The target is the bacterial DNA starvation/stationary phase protection protein Dps.

Target sequence: MFDTRNDLPANVRTQVIELLNARLADAIDLGTQTKHAHWNVKGPNFIALHELFDQVAEHLEDHIDTIAERVTALGGTARGTLAAVARATTLRARCTPKHERRGSAHR

Starting nanobody, numbered sequentially along its chain: QVQLVESGGGLVQAGGSLRLSCAASGFTFSIDIMAWYRQAPGKEREWVAAISPLGDLTKYADSVKGRFTISRDNAKNTVYLQMNSLKPEDTAVYYCYVIIYGDYWGQGTQVTVSA

Backbone model:
């Protein structure tokens, strides 16, 4: 299909780099949220859930690497630091879980 | 606000099938791990099945393996549970659950399997 990144006009390369870095931020954020769930799922009796969370996290790590390598192959800088991710992630729009409930709801 | 609405429950004879649906809103459905839980009268809620954000990885409780199939349609923000070869022991209220975003449960749908 399209085979070399260096053949693109510079303005197109810049646009592709921006899109890839936005997706990189989302993937990194999702990876940390998946690990957070993995650490906080209750009870060793839920081994299948722990395995699922690990498998999802591994798939995300591969996806993260693929995106970052595409950015650098185009001559960009992969922006994967915590501060850069926090500024760029679109997952910020999601609500944090609410825990102002009374009764049997979990925290 | 997160909303999870389960449907598709009912009364069915042992050996029968049902398909449950859970319509979700108020969070980014396509990035979350979704699960089904069930609760029989007088018992604690137990995990039944879970599915990865892309739908390519699934896990099941041993008691339902080979009989139940979890799936999702991210374009419709819906998770499904296909329940085949139902047994009286499957009688419970079935709940949809959101794992990554937070600790949110649906209202549940009753499944009753008669002998």
């Amino acid at each position: 299909m399209f085979d070399t990144r260096n053949d693109l006009p510079a303005n197109v390369r810049t646009q592709v780099i921006e899109l890839l870095n936005a997706r990189l931020a989302d993937a990194i954020d999702l990876g940390t949220q998946t690990k957070h769930a993995h650490w906080n799922v209750k009870g060793p009796n839920f081994i299948a859930l722990h395995e699922l969370f690990d498998q999802v996290a591994e798939h995300l790590e591969d996806h993260i690497d693929t995106i970052a390598e595409r950015v650098t192959a185009l001559g960009g800088t992969a922006r994967g630091t915590l501060a850069a991710v926090a500024r760029a992630t679109t997952l910020r729009a999601r609500c944090t879980p609410k825990h102002e409930r009374r009764g049997s709801a979990h925290r | 606000q997160v909303q999870l609405v389960e449907s598709g429950g009912g009364l069915v004879q042992a050996g029968g099938s049902l398909r449950l649906s859970c319509a979700a809103s108020g969070f980014t459905f396509s990035i979350d791990i979704m699960a089904w839980y069930r609760q029989a009268p007088g018992k604690e809620r137990e995990w039944v099945a879970a599915i990865s954000p892309l739908g390519d990885l699934t896990k099941y409780a041993d008691s339902v393996k080979g009989r139940f199939t979890i799936s999702r349609d991210n374009a419709k923000n819906t998770v499904y549970l296909q329940m085949n070869s139902l047994k009286p022991e499957d009688t419970a209220v079935y709940y949809c659950y959101v794992i990554i975003y937070g600790d949110y449960w649906g209202q549940g749908t009753q499944v009753t399997v008669s002998a």

All structures and effects on binding here are computed rather than measured, reflecting how a prediction model judges each interface.

## Trial 1: I33T, D103E

Problem: The starting nanobody is the first reference, meaning the best design so far. What do I33T in its CDR1 loop and D103E in CDR3 do?

Solution: Computed binding stays about level, and the reference stands. Neither design is placed reliably on Dps, so there are no contacts to interpret.

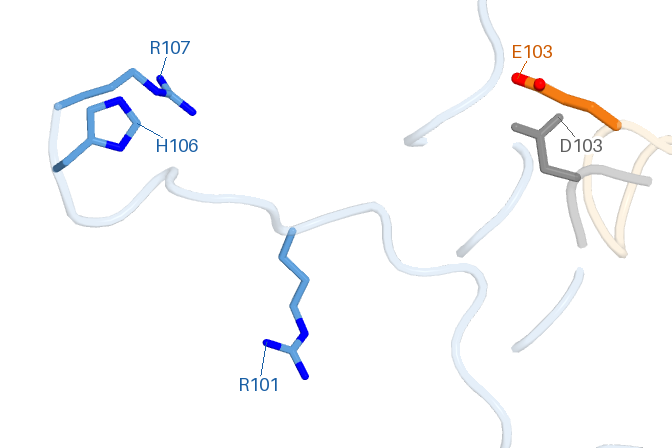
D103E with target R101, H106 and R107; close-ups show old side chains in gray, new ones in orange and target residues in blue. Dashes in these pictures mark polar contacts in a single prediction; only those that persist from model to model count as bonds in the text.

## Trial 2: I31T, I100T, D103G

Problem: What follows from smaller side chains, with I31T in CDR1 and I100T and D103G in CDR3?

Solution: Predicted stability is essentially unchanged. The nanobody still lacks a well-defined binding position, and the changes are dropped.

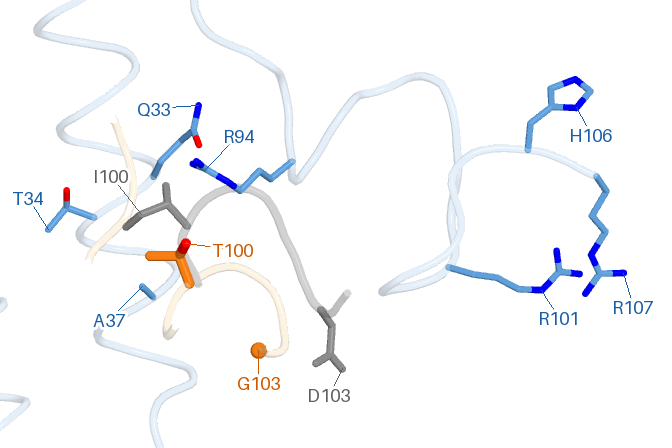
I100T and D103G with target Q33, T34, R101 and R107.

## Trial 3: I99Y, Y101F

Problem: In CDR3, I99Y adds an aromatic ring and Y101F removes a hydroxyl. How does the complex respond?

Solution: Computed binding goes up sharply, making this the reference. A defined pose emerges, with binder Y99 against target H36, A37 and V41, and binder F101 against target Q33 and H36. Broad rings plausibly suit this helical surface, where the small A37 leaves room, though neither change can be credited alone.

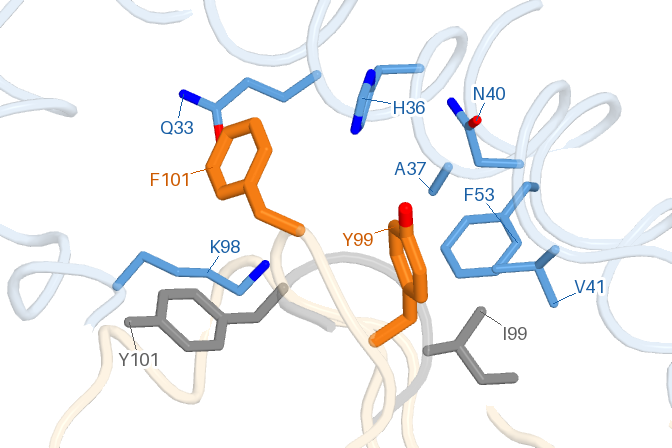
I99Y and Y101F with target Q33, H36, A37 and V41, the old binder overlaid on the new pose.

## Trial 4: D56E, K59D, G102E

Problem: How does a more acidic nanobody fare, with D56E and K59D in CDR2 and G102E in CDR3?

Solution: The changes are predicted to destabilize the complex and are discarded. Binder K59 lies against target A48, E51 and L52, whereas D59 only grazes A48. The shorter side chain probably sacrifices packing, and its charge may repel E51. Binder E56 and E102 make only marginal contact.

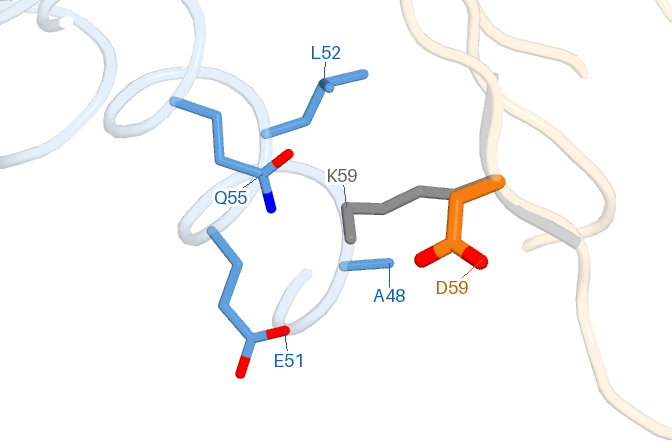
K59D with target A48, E51, L52 and Q55.

## Trial 5: D56E, Y97A

Problem: What if D56E is paired with Y97A, at the base of CDR3?

Solution: Computed binding goes down, so the reference stays. Binder E56 gains a hydrogen bond to target H59, but A97 loses the tyrosine's contact with target F46 and L49. The pose shifts, trading other contacts as well. Losing the ring's hydrophobic cover may outweigh the new bond.

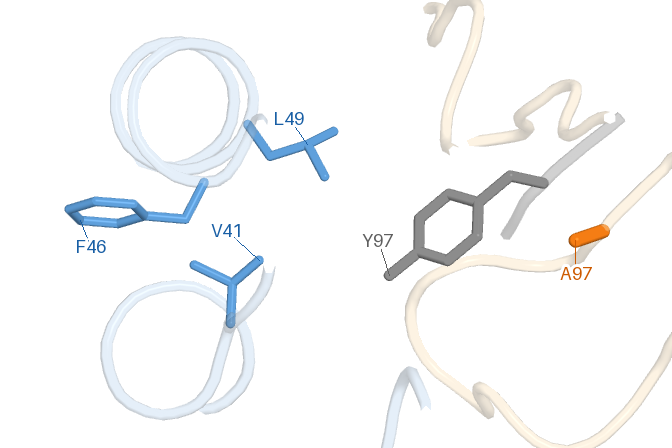
Y97A with target V41, F46 and L49.

## Trial 6: A50N, D103N

Problem: What comes of introducing asparagines through A50N in CDR2 and D103N in CDR3?

Solution: Predicted stability falls steeply, and the pair is rejected. The nanobody no longer docks reliably. In the reference, binder A50 rests on target L49, while D103 only brushes target R101 and R107. A larger, polar group beside the leucine is a plausible cause, although losing the negative charge could contribute.

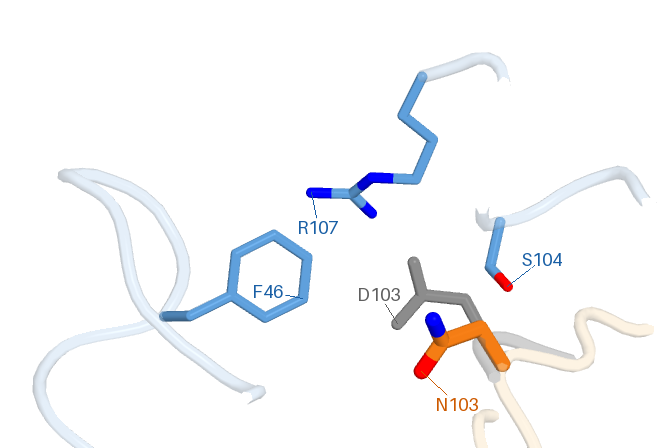
D103N with target F46, S104 and R107, the variant overlaid on the earlier pose.

## Trial 7: Y99D, G102K, Y104V

Problem: How does CDR3 take Y99D, G102K and Y104V together?

Solution: They are predicted to destabilize the complex greatly and are not kept. Binder D99 meets target F53, giving up the tyrosine's hold on H36, A37 and V41. Binder K102 only skims the target, and position 104 has no lasting contact either way, so the missing ring at 99 is the likeliest cause.

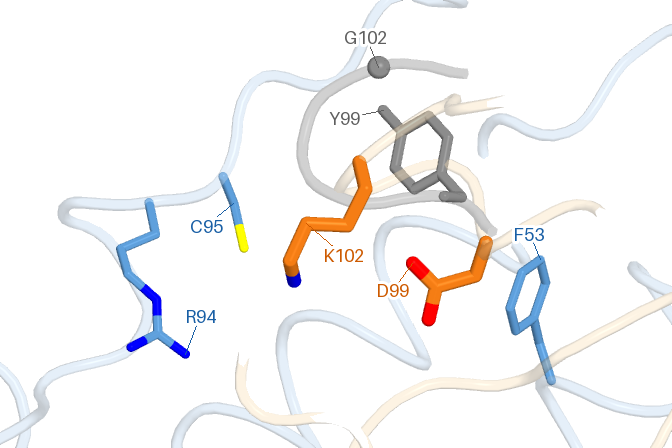
Y99D and G102K with target F53, R94 and C95, the old binder overlaid on the new pose.

## Trial 8: D32Y, I100F, F101Y

Problem: D32Y in CDR1 and I100F in CDR3 add rings, while F101Y restores a hydroxyl. What is the effect?

Solution: Computed binding goes up, and this becomes the reference. Binder positions 32 and 100 previously had no lasting contact. Now Y32 covers target L30 and hydrogen-bonds to Q33, while F100 meets target L91. Binder Y101 hydrogen-bonds to target D29 and the R92 backbone, and its own backbone bonds to Q33.

The pose shifts, giving up some contact with target N45 and L49. The tyrosines probably suit this mixed surface by combining packing with hydrogen bonding, but the gain belongs to the set.

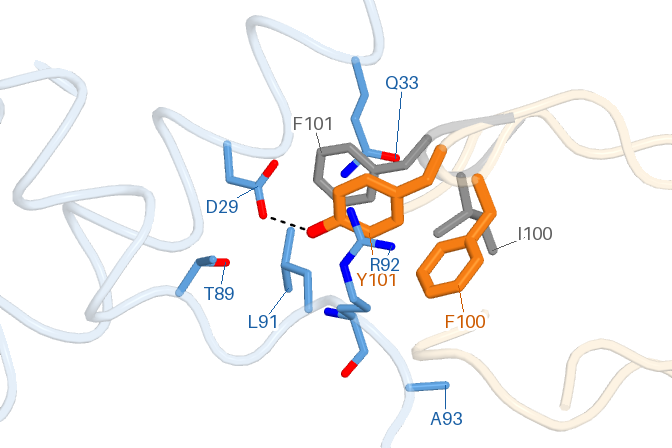
F101Y and I100F with target D29, Q33, L91 and R92, the old binder overlaid on the new pose.

## Trial 9: G26Y, L57F, Y101R

Problem: What happens with G26Y in CDR1, L57F in CDR2 and Y101R in CDR3?

Solution: Computed binding drops sharply, leaving the reference in place. Binder R101 forms a salt bridge with target D29 but loses the ring's packing against D29, L91 and R92. Binder F57 trades target L52 for H59, and Y26 reaches target R94 and T96. These gains apparently cannot replace the lost packing.

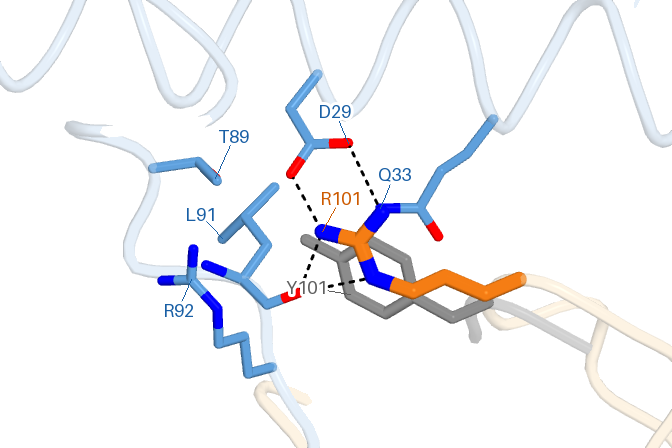
Y101R with target D29, Q33, L91 and R92.

## Trial 10: I31L, I33T, S52Y

Problem: How do I31L and I33T in CDR1 combine with S52Y in CDR2?

Solution: Strong destabilization is predicted, and none is retained. Binder L31 loosens from target L30 and L91, while T33 loses target F53 and only grazes V56. Binder Y52 gains packing and a hydrogen bond to target Q55, but its neighbours P53, L57 and K59 lose contacts. The bulky ring may displace them just as CDR1 loses hydrophobic fit.

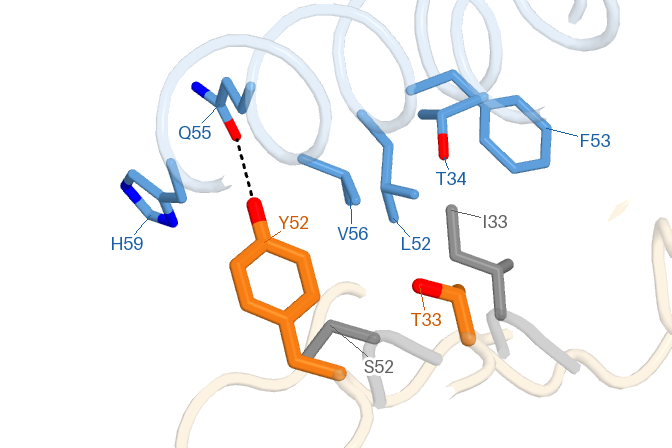
I33T and S52Y with target L52, F53, Q55 and V56.

## Trial 11: G26A, Y101M

Problem: What if CDR1 takes G26A and CDR3 exchanges a ring for a flexible chain through Y101M?

Solution: Computed binding falls a long way, so the reference holds. Binder M101 touches target Q33 and A93 without any of the tyrosine's hydrogen bonds. The pose moves, and binder Y32 also loses target Q33. Since binder A26 hardly reaches the target, the methionine is the likelier cause.

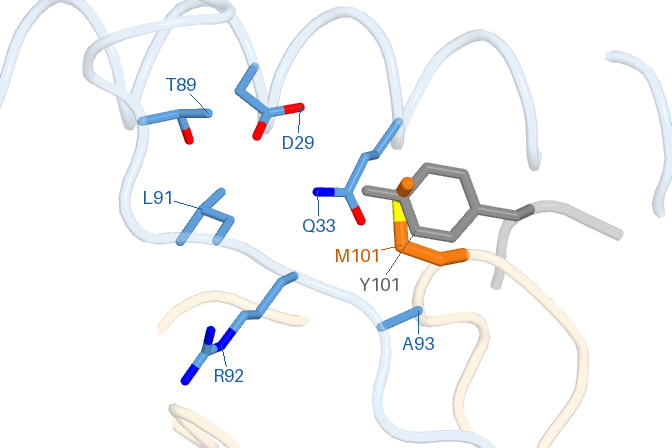
Y101M with target D29, Q33, R92 and A93.

## Trial 12: Y32H, F100E

Problem: Y32H shrinks a CDR1 ring, and F100E puts an acid in CDR3. What results?

Solution: The pair is predicted to destabilize the complex severely and is set aside. Binder H32 loses target Q33 and scarcely reaches L30. Binder E100 leaves target L91 to hydrogen-bond with T34, and in the shifted pose binder Y99 loses target H36. The replaced rings may help position their neighbours.

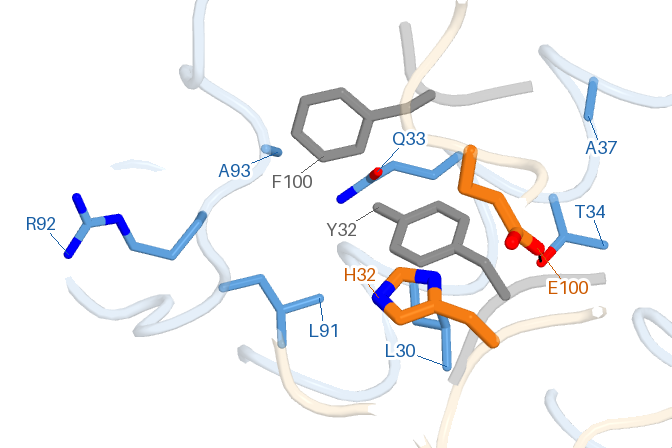
F100E and Y32H with target L30, Q33, T34 and L91.

## Trial 13: Y32F, I33L

Problem: Within CDR1, Y32F removes a hydroxyl and I33L moves a branch point. What does that do?

Solution: Computed binding goes down steeply, and both are dropped. Binder F32 contacts target L30 and L91, but its ring cannot hydrogen-bond to Q33. Binder L33 exchanges target V56 for L52, and I31 loses target L91. The lost hydroxyl, the altered shape or both could be responsible.

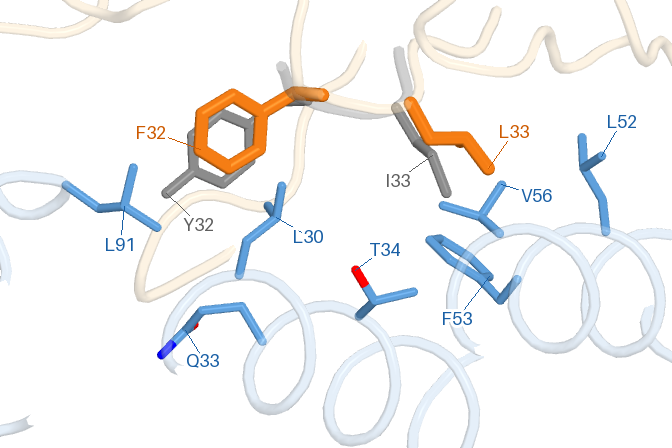
I33L and Y32F with target L30, Q33, L52, F53 and V56.

## Trial 14: L57G, F100L, Y101N

Problem: What is the effect of L57G in CDR2 alongside F100L and Y101N in CDR3?

Solution: The modelled complex is far less stable, and the reference remains. Binder G57 has no side chain to lay against target L52 and Q55. Binder L100 loses target L91, N101 makes no lasting contact, and the pose shifts. The smaller residues probably leave too much surface uncovered.

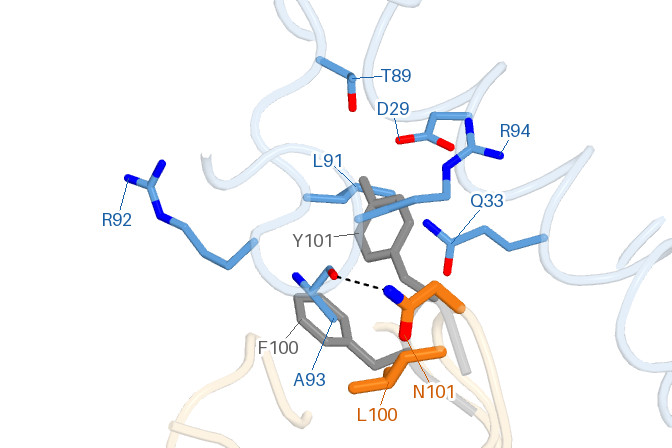
Y101N and F100L with target D29, Q33, L91 and R92.

## Trial 15: G26R, T28W, I33V

Problem: How does CDR1 fare with G26R, T28W and I33V?

Solution: The set is predicted to stabilize the complex and becomes the reference. Binder W28 lies against target L91 and R94, where threonine had no lasting contact. Binder V33, beta-branched like isoleucine, keeps target F53 and V56. Binder R26 sits near the similarly charged target K98, which does not explain a gain. The tryptophan is the likeliest contributor, though it is not tested alone.

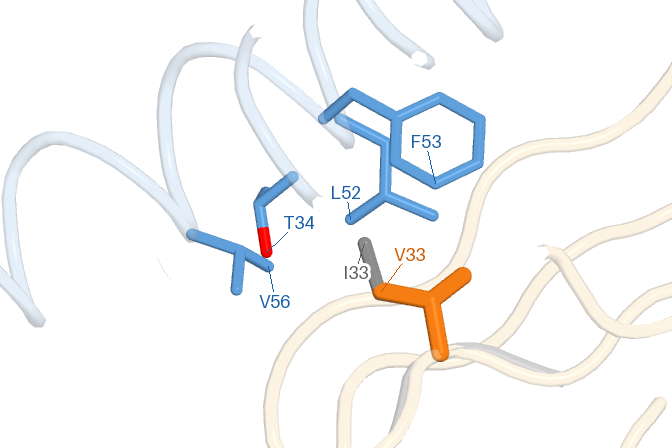
I33V with target T34, L52, F53 and V56.

## Trial 16: R26G, F100S

Problem: What happens when R26G restores glycine in CDR1 and F100S puts serine in CDR3?

Solution: Computed binding goes down, and neither is kept. The like-charge pairing with target K98 disappears, but binder S100 loses the ring's contact with target L91 and C95. As the pose shifts, binder Y32 and Y99 part from target Q33. Those losses seem to outweigh any relief from repulsion.

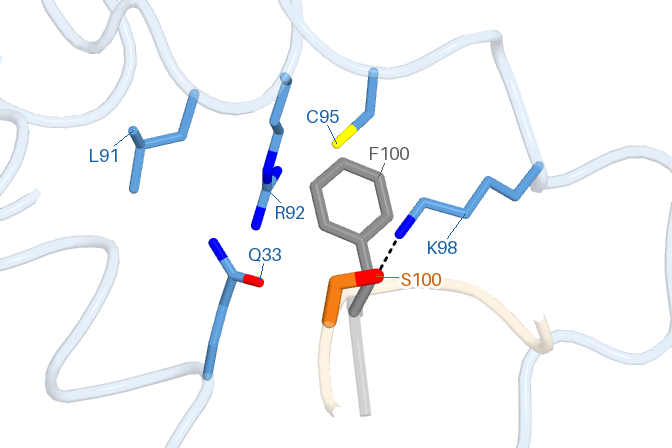
F100S with target Q33, L91 and C95.

## Trial 17: R26S, I31T

Problem: What do small polar residues bring to CDR1 through R26S and I31T?

Solution: They are predicted to destabilize the complex, so the reference is unchanged. Binder S26 removes the charge near target K98 but only brushes R94 and C95. Binder T31 loses target L91 and keeps little contact with L30, suggesting that these leucines favor a hydrophobic partner.

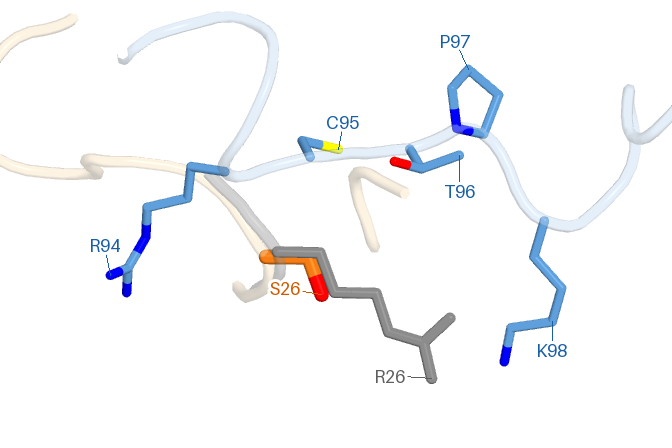
R26S with target R94, C95 and K98.

## What Dps wants from a binder

The best design is that of trial 15, with a confidently predicted interface and computed binding far above the start. It carries G26R, T28W, D32Y, I33V, I99Y and I100F, with position 101 back at tyrosine.

Final sequence: QVQLVESGGGLVQAGGSLRLSCAASRFWFSIYVMAWYRQAPGKEREWVAAISPLGDLTKYADSVKGRFTISRDNAKNTVYLQMNSLKPEDTAVYYCYVYFYGDYWGQGTQVTVSA

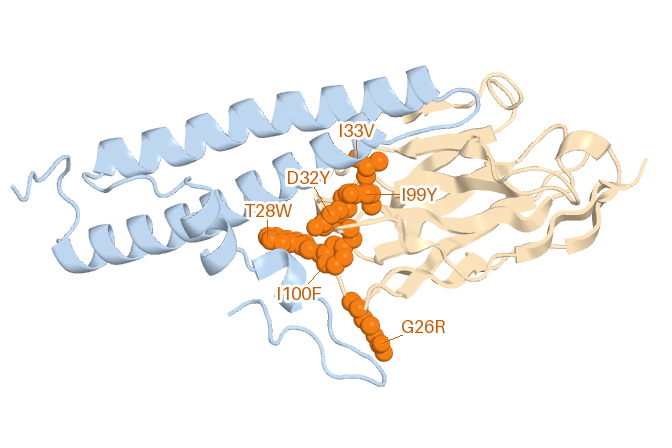
The final complex, with Dps in pale blue, the nanobody in pale orange and side chains that differ from the start as orange spheres.

The predictions favor aromatic rings across the target's D29–A37 helical face and the patch around L91. Binder Y99 covers target H36 and A37, while W28 and F100 meet target L91. Tyrosine suits binder positions 32 and 101, adding hydrogen bonds to target Q33 and D29.

Around these rings, they favor closely fitting aliphatic side chains: binder I31 against target L30 and L91, isoleucine or valine at 33 against target F53 and V56, and L57 against target L52. Binder K59 complements target E51, and framework W47 covers target N45, A48 and L49.

Because the changes come in groups, individual preferences remain inferences. The predictions argue against removing the rings at binder positions 97 and 99–101, replacing Y32, putting polar residues at 31, 33 or 50, or making 59 acidic. A new hydrogen bond or salt bridge repeatedly fails to raise computed binding when established packing is lost along with it.